# Design review: a minibinder for an ECF sigma factor

This site asks a binder to cover phenylalanine, leucine and methionine side chains while accommodating the arginines, lysines and acidic residues around them. Nonpolar groups favor burial, whereas charged groups need either water or a partner. The surface is mostly helical and belongs to an RNA polymerase sigma-70 factor of the ECF subfamily from Desulfonatronum.

Target sequence, possibly a single domain of the protein: MEDKVAKALVREVLQGQTPCFAELVKGFESPVYNLALRMTGSPADAADLSQETFVRAWLHLDKYDLERKFFTWLYTLSLNLIRNHLAKTGRAVLSGQPHPDRELVEEARNANPAQSLAAKQDGLKVQDMLQRLPLEQREALLLRFFQDVSFKDMAVILGVTTSAAKMRVRRGLETMRRMGDE

Starting minibinder, 68 residues: DIVEKFKKLGKGASPKEYWHLLIEQLEEALDEIDDDDDDDFDDEEIERELSELFRLLIDVADEIIDNQ

This is the structural model for those sequences.
């Protein structure tokens, strides 16, 4: 969804046209779900986290700064919920579970047919590596390579400098390189 | 077909060696980004190159798993 369309819908919702929020959900549900799915490795957790993301976006929509791109605000919200979930559950999203690869591939393919390459060509090995990354590195790789977010927008989402966002991607790639030695 | 090209890269190269080569290419492309050029066309071009290289990395990994 283009940012000017998202902002127009936000203005309608804030003016009392609350059914317009459903169009925001429709436009962002797939990328938000896919972000949560790749972060957690769990379709059930991803469904819950994506729903909570939109509940929180609804409750705090009046705090969204219209000078900011809407998706960057929404993704900050989602990543905060995902981080809190992973910290609280201590869930081991590491590989080794029976058939996690096939389930993740099918979920990605079903979640958004318009997300062509990453959704269709999810590497079972790459997803396993992502689950073993430190969270900061995992977030950076997912935003840059699976959500196609620019480094400038990543900096806004993550609350860091552009240089720091690039460095997190570099560290993620270095960690993946070492995993290839296993 | 891209996967076929990378499988032929460096005759006798193992899948592990090919993986490391792609990661090295990604790291080299990342090193070309200058932090003080936020609106530079070079950053957008490098971001596109990074996406293309990572897509190849995914394709190589999927092909390796499918053949095992």
């Amino acid at each position: 969804m283009e940012d000017k369309v998202a902002k127009a819908l936000v203005r309608e919702v804030l003016q009392g046209q609350t059914p317009c929020f459903a169009e925001l959900v429709k436009g962002f549900e797939s990328p938000v779900y896919n972000l949560a799915l790749r972060m957690t490795g769990s379709p059930a957790d991803a469904a819950d986290l994506s729903q909570e993301t939109f509940v929180r976006a609804w409750l705090h929509l009046d705090k969204y700064d219209l000078e900011r791109k809407f998706f960057t605000w929404l993704y900050t919200l989602s990543l905060n919920l995902i981080r809190n979930h992973l910290a609280k559950t201590g869930r081991a999203v590491l590989s080794g579970q029976p058939h996690p690869d096939r389930e993740l591939v099918e979920e990605a393919r079903n979640a958004n047919p318009a997300q062509s390459l990453a959704a269709k060509q999810d590497g079972l090995k790459v997803q396993d590596m992502l689950q073993r990354l430190p969270l900061e590195q995992r977030e950076a790789l997912l935003l840059r390579f699976f959500q196609d977010v620019s480094f400038k927008d990543m900096a806004v989402i993550l609350g860091v400098t552009t240089s720091a966002a690039k460095m997190r991607v570099r560290r993620g790639l270095e960690t993946m390189r070492r995993m290839g030695d296993e | 077909d891209i996967v076929e090209k990378f499988k032929k890269l460096g005759k006798g190269a193992s899948p592990k060696e090919y993986w490391h080569l792609l990661i090295e290419q990604l790291e080299e492309a990342l090193d070309e980004i200058d932090d003080d050029d936020d609106d530079d066309f070079d950053d957008e071009e490098i971001e596109r190159e990074l996406s293309e290289l990572f897509r190849l990395l995914i394709d190589v990994a999927d092909e390796i798993i499918d053949n095992q």

All structures and binding effects described here are predicted by computation, and none is measured. Each design makes substitutions in the binder and is compared with the parent, the best design up to that point.

## Around target Phe151 and Arg177

Design 1 makes p.Glu47Tyr in helix 3. The glutamate lies against target Arg144, Ser150 and Phe151, with backbone-mediated hydrogen bonds to Arg144 and Phe151. The variant's predicted affinity for the target increases, and it becomes the parent.

Tyrosine keeps the same neighbors and the bond to the target's Phe151 backbone, but loses the bond to Arg144. Its ring plausibly covers this partly aromatic surface better than a carboxylate, which is costly to take out of water. Other contacts shift too: binder Leu30 and Asp35 gain interactions with target Lys166, and binder Ala61 reaches target Lys125, while binder Leu50 and Ile65 leave target Phe151 and Leu124, respectively.

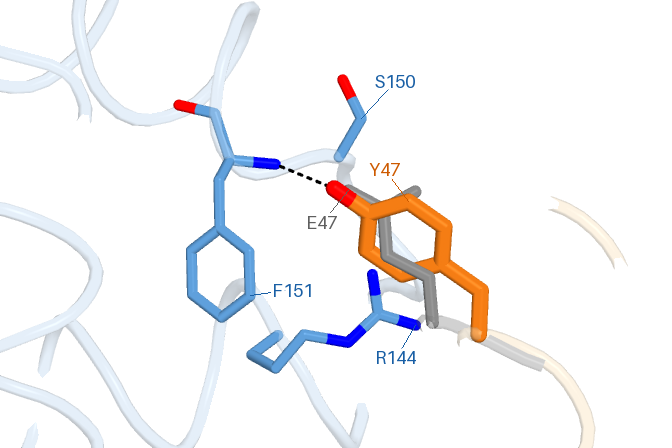
The p.Glu47Tyr site, with the old side chain in gray, the new one in orange, and target Arg144, Ser150 and Phe151 in blue. Each close-up shows one of several predicted models, with close polar atoms joined by dashes; some don't hold up in repeat predictions, and the text doesn't count them.

Design 2 makes p.His20Asp in helix 2, where histidine rests on target Arg177 and hydrogen-bonds to target Asp181. Should it be adopted, the target is expected to be held far more weakly. No reliable binding arrangement emerges. Aspartate might seem suited to an arginine, but it probably sacrifices the ring's packing and repels target Asp181.

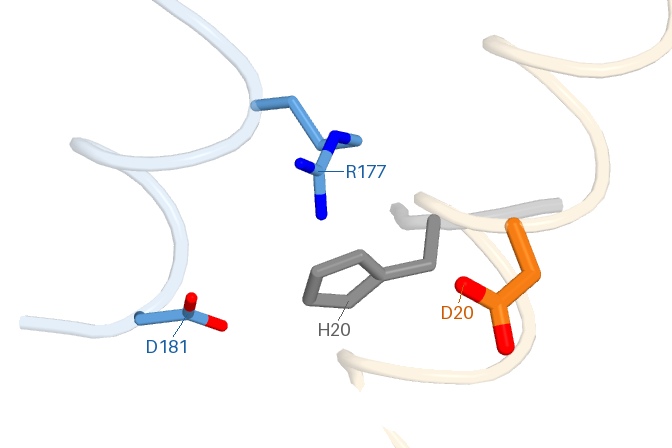
The p.His20Asp variant laid onto the parent's pose, beside target Arg177 and Asp181.

Design 3 combines p.Leu30Gln, p.Ile33Val, p.Ala61Gln and p.Ile65Tyr. Binder Leu30 covers target Phe151, Val169 and Arg170, binder Ile33 also meets that phenylalanine, and the other two positions touch target Lys125. Under these substitutions, computed affinity moves sharply downward, and the binder's placement is uncertain. Poorer nonpolar cover for target Phe151 is one possible cause, although no substitution is isolated.

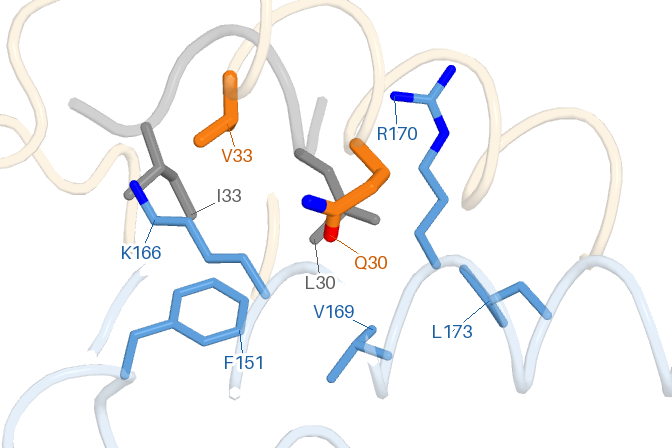
Substitutions p.Leu30Gln and p.Ile33Val with target Phe151, Lys166, Val169, Arg170 and Leu173.

Design 4 carries p.Leu30Met, p.Tyr47Arg, p.Phe54Ser and p.Asp66Thr. Binder Leu30 and Tyr47 share target Phe151, binder Phe54 sits among target Phe145, Phe146, Leu173 and Met176, and binder Asp66 has no stable partner. This variant's predicted affinity decreases greatly, leaving no dependable contacts to inspect. Serine may leave a hole where the phenyl ring sits, and the new arginine may repel target Arg144.

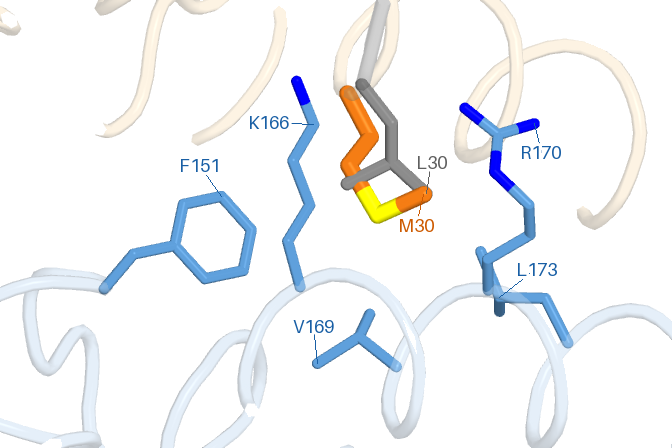
The p.Leu30Met site among target Phe151, Lys166, Val169, Arg170 and Leu173.

Design 5 joins p.His20Tyr, p.Asp35Gln, p.Asp37Asn and p.Asp62Met. The histidine meets target Arg177 and Asp181. In the binder's loop, Asp35 forms a salt bridge with target Lys166 and Asp37 hydrogen-bonds to target Thr162, while binder Asp62 only grazes target Gly123 to Lys125. With this set adopted, the model has the target held much more weakly, in no clear orientation. Losing the salt bridge and enlarging the ring at position 20 could both contribute.

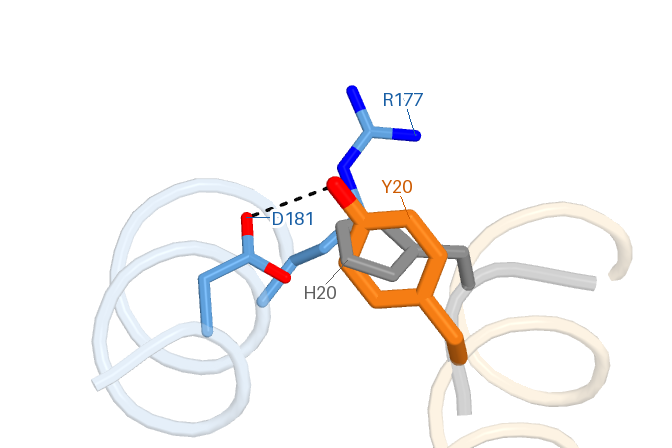
The p.His20Tyr site with target Arg177 and Asp181.

Design 6 makes p.Glu27Asp, p.Ile33Val, p.Tyr47Phe and p.Ala61Ser. The glutamate has a backbone hydrogen bond with target Arg170, the isoleucine and tyrosine adjoin target Phe151, and the alanine meets target Lys125. Under this combination, predicted affinity moves steeply downward, and the complex cannot be modelled reliably. Each change is chemically modest, and the parent's contacts do not explain so large a loss. The result cannot establish that the tyrosine hydroxyl is required.

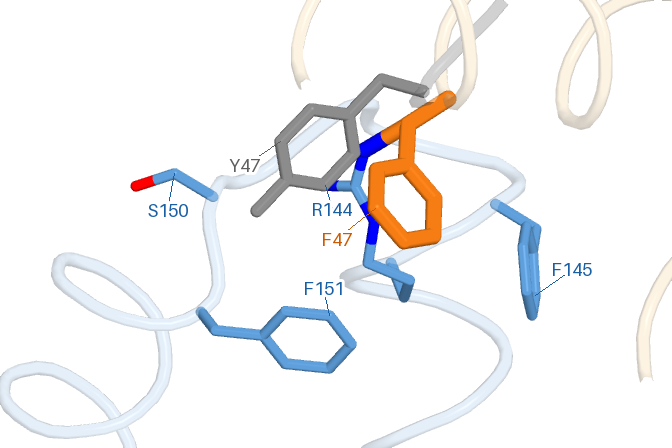
The p.Tyr47Phe site beside target Arg144, Phe145, Ser150 and Phe151.

Design 7 brings together p.Leu30Gln, p.Ile33Trp, p.Leu50Tyr and p.Phe54Tyr. The first two positions lie against target Phe151, and the last two against target Phe145. The variant's computed affinity decreases markedly, with no trustworthy pose. Added bulk and polar groups may be too much for this nonpolar surface to accommodate together.

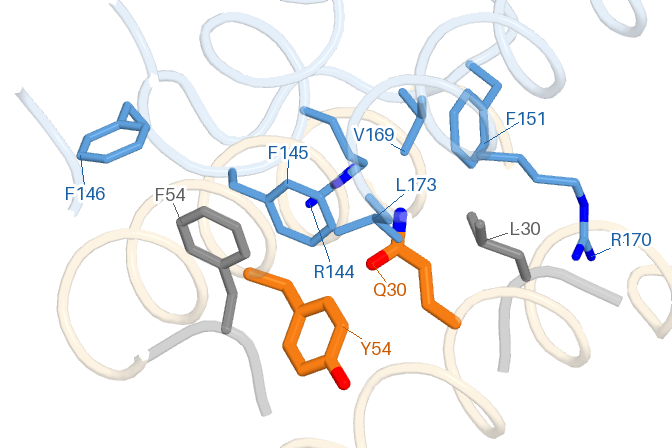
Substitutions p.Phe54Tyr and p.Leu30Gln laid onto the parent's pose, near target Phe145, Phe146, Phe151 and Leu173.

## Along target Leu173 and Met176 and out to the edges

Design 8 makes p.Ile23Leu, at a helix 2 position touching target Leu173 and Arg177. Should it be adopted, the target is predicted to be held more weakly. Leucine keeps both neighbors, although binder Asp35 loses its packing against target Lys166. The local contacts offer no clear explanation, but isoleucine's branching may simply fit better.

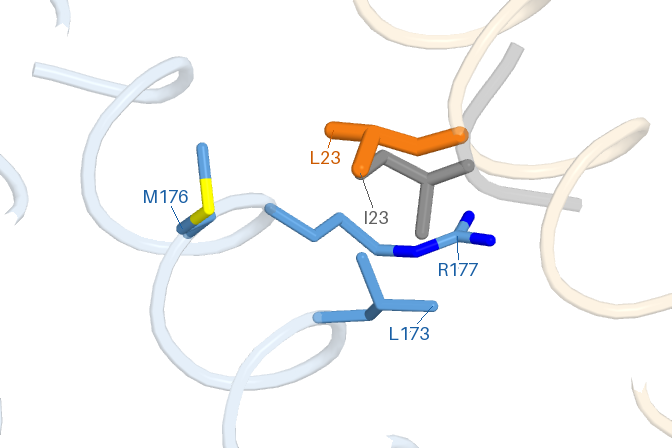
The p.Ile23Leu site with target Leu173, Met176 and Arg177.

Design 9 combines p.Glu27Asn, p.Asp35Asn, p.Leu57Ser and p.Ile65Arg. The original residues meet target Arg170, Lys166, Met176 (only lightly) and Lys125, respectively. Under these changes, modelled affinity moves far downward, and the binding geometry is unresolved. Removing acids and adding an arginine plausibly worsens the charge match with these basic target residues.

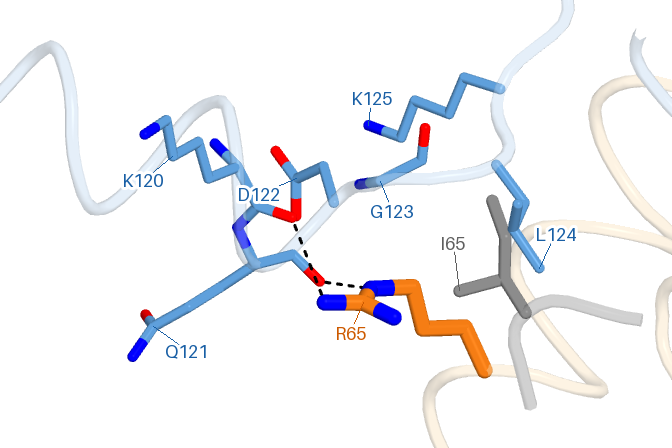
The p.Ile65Arg site alongside target Lys120 through Lys125.

Design 10 makes p.Phe54Lys, replacing the ring that contacts target Phe145, Phe146, Leu173 and Met176. The variant's predicted affinity decreases severely, and no convincing complex forms in the model. Here the loss belongs to one substitution. Lysine probably gives up aromatic packing while bringing a charge into a nonpolar pocket.

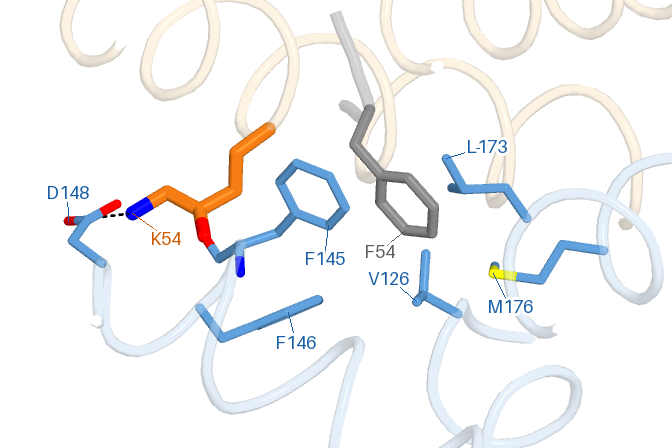
The p.Phe54Lys site among target Val126, Phe145, Phe146, Asp148, Leu173 and Met176.

Design 11 carries p.Trp19Ser, p.Leu30Ile, p.Asp37Asn and p.Asp62Ile. The tryptophan covers target Met129, Met176 and Gly180 and hydrogen-bonds to the Met176 backbone. The others touch target Phe151, Thr162 and, faintly, Gly123 to Lys125, respectively. If the set is adopted, a much weaker hold on the target is expected. The new contacts are uncertain. Loss of the broad indole ring is a reasonable suspect, but it is not tested alone.

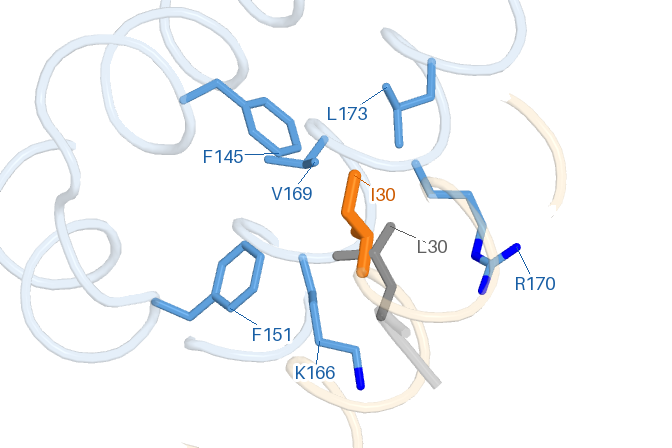
Substitution p.Leu30Ile laid onto the parent's pose, near target Phe145, Phe151, Val169 and Arg170.

Design 12 makes p.Ile23Tyr, p.Leu30Glu, p.Tyr47Ile and p.Phe54Leu. Binder Ile23 and Phe54 share target Leu173, while binder Leu30 and Tyr47 share target Phe151. Under these substitutions, computed affinity moves strongly downward, without a well-defined pose. Reshaping so much of the packing, with a carboxylate beside target Val169, likely spoils the fit.

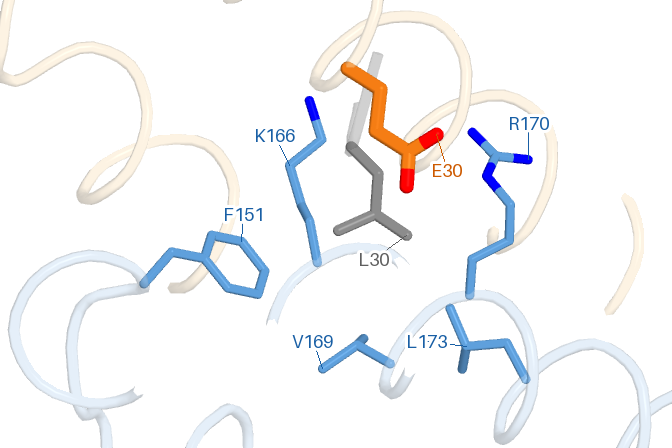
Substitution p.Leu30Glu laid onto the parent's pose, near target Phe151, Lys166, Val169 and Arg170.

## The charged flanks and the binder's C-terminal end

Design 13 combines p.Glu24Asp, p.Leu30Ile, p.Asp62Val and p.Asp66Asn. Binder Glu24 and Asp66 have no lasting target contact. The leucine covers target Phe151, Val169 and Arg170, and binder Asp62 skims target Gly123 to Lys125. The variant's predicted affinity increases, and all four substitutions join p.Glu47Tyr in the new parent.

Binder Asp24 now forms a salt bridge with target Arg177, which also gains a salt bridge from binder Glu27 and a backbone hydrogen bond with binder His20. The isoleucine packs against target Phe151, Lys166 and Arg170, the valine meets target Asp122, and the asparagine hydrogen-bonds to target Lys125. Binder Leu57 settles onto target Met176, while binder Ala61 leaves target Lys125.

Better pairing of target Arg177 and less negative charge near target Asp122 may both help, but no single substitution can take the credit. Since p.Leu30Ile also occurs in design 11, a poor combination evidently need not rule out each of its members.

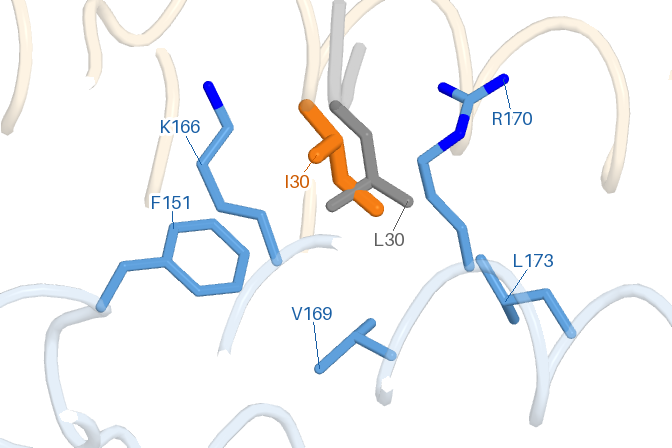
The p.Leu30Ile site with target Phe151, Lys166, Val169, Arg170 and Leu173.

Design 14 makes p.Ala61Met, where the parent's alanine now touches target Met129. Should it be adopted, the target is predicted to be held about equally tightly, so alanine stays. Methionine reaches target Val126 as well as Met129, but the cost of ordering a flexible side chain may offset that contact.

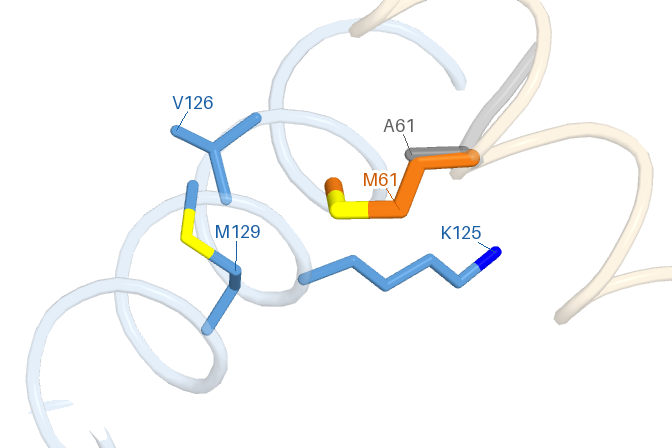
The p.Ala61Met site beside target Lys125, Val126 and Met129.

Design 15 joins p.Asp24Arg, p.Asp31Glu, p.Ile58Val and p.Ile65Gln. The aspartates form salt bridges with target Arg177 and Arg170, and the isoleucines rest on target Val126 and Lys125, respectively. Under this set, predicted affinity moves far downward.

Binder Glu31 keeps the bridge to target Arg170, but the new arginine finds no steady partner, and the valine and glutamine only brush their neighbors. Hydrogen bonds from binder His20 to target Arg177 and from binder Glu27 to target Arg170 also disappear. Charge reversal and thinner helix 3 packing are both plausible causes.

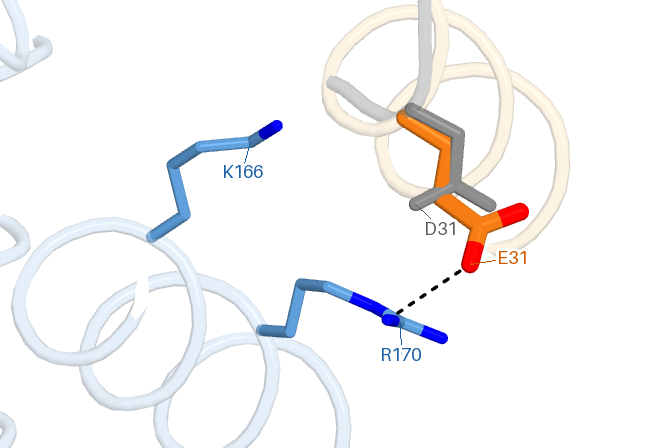
The p.Asp31Glu site with target Lys166 and Arg170.

Design 16 makes p.Gln68Asn at the binder's C-terminus, which scarcely reaches target Glu182. The variant's computed affinity is roughly maintained, and the parent is kept. Asparagine makes no persistent contact, suggesting that little is at stake here.

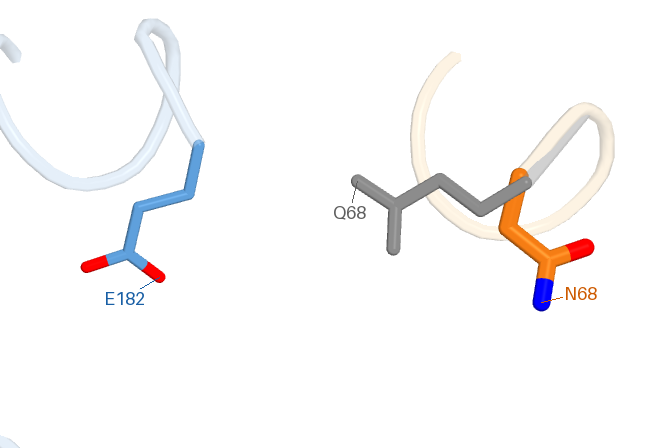
The p.Gln68Asn site near target Glu182.

## The interface as a whole

Design 13 is the best overall, carrying p.Glu24Asp, p.Leu30Ile, p.Glu47Tyr, p.Asp62Val and p.Asp66Asn. Its predicted binding is far better than that of the starting binder, and its interface is modelled with confidence.

Final sequence: DIVEKFKKLGKGASPKEYWHLLIDQLEEAIDEIDDDDDDDFDDEEIYRELSELFRLLIDVAVEIINNQ

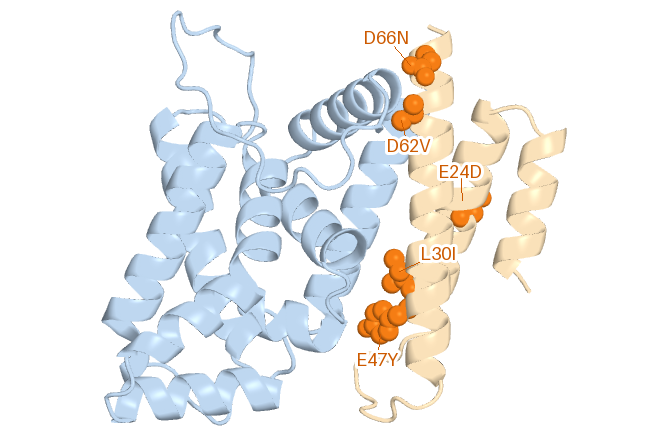
The final complex, with the target in pale blue, the binder in pale orange and side chains that differ from the start as orange spheres.

The predictions favor a nonpolar binder face over target Phe145, Phe146, Phe151, Leu173 and Met176. Single substitutions in the binder support phenylalanine over lysine at position 54, tyrosine over glutamate at 47, and isoleucine over leucine at 23. The binder's large aromatic Trp19 and aliphatic Leu26, Ile30, Ile33 and Leu50 complete this face, with Ile58 and Ile65 extending it, though their support comes only from modelled contacts or combined substitutions.

Around that face, the predictions favor acids opposite basic residues: binder Asp24 and Glu27 at target Arg177, binder Asp31 at target Arg170, and the binder loop's Asp35 and Asp38 at target Lys166 and Lys152. Acid is not preferred everywhere, since histidine outperforms aspartate at binder position 20, and the best design has neutral Val62 and Asn66. The computed results argue against putting charge in the nonpolar pocket, placing like charges together, or reshaping several core side chains at once, and they show no clear benefit from methionine at binder position 61 or asparagine at 68.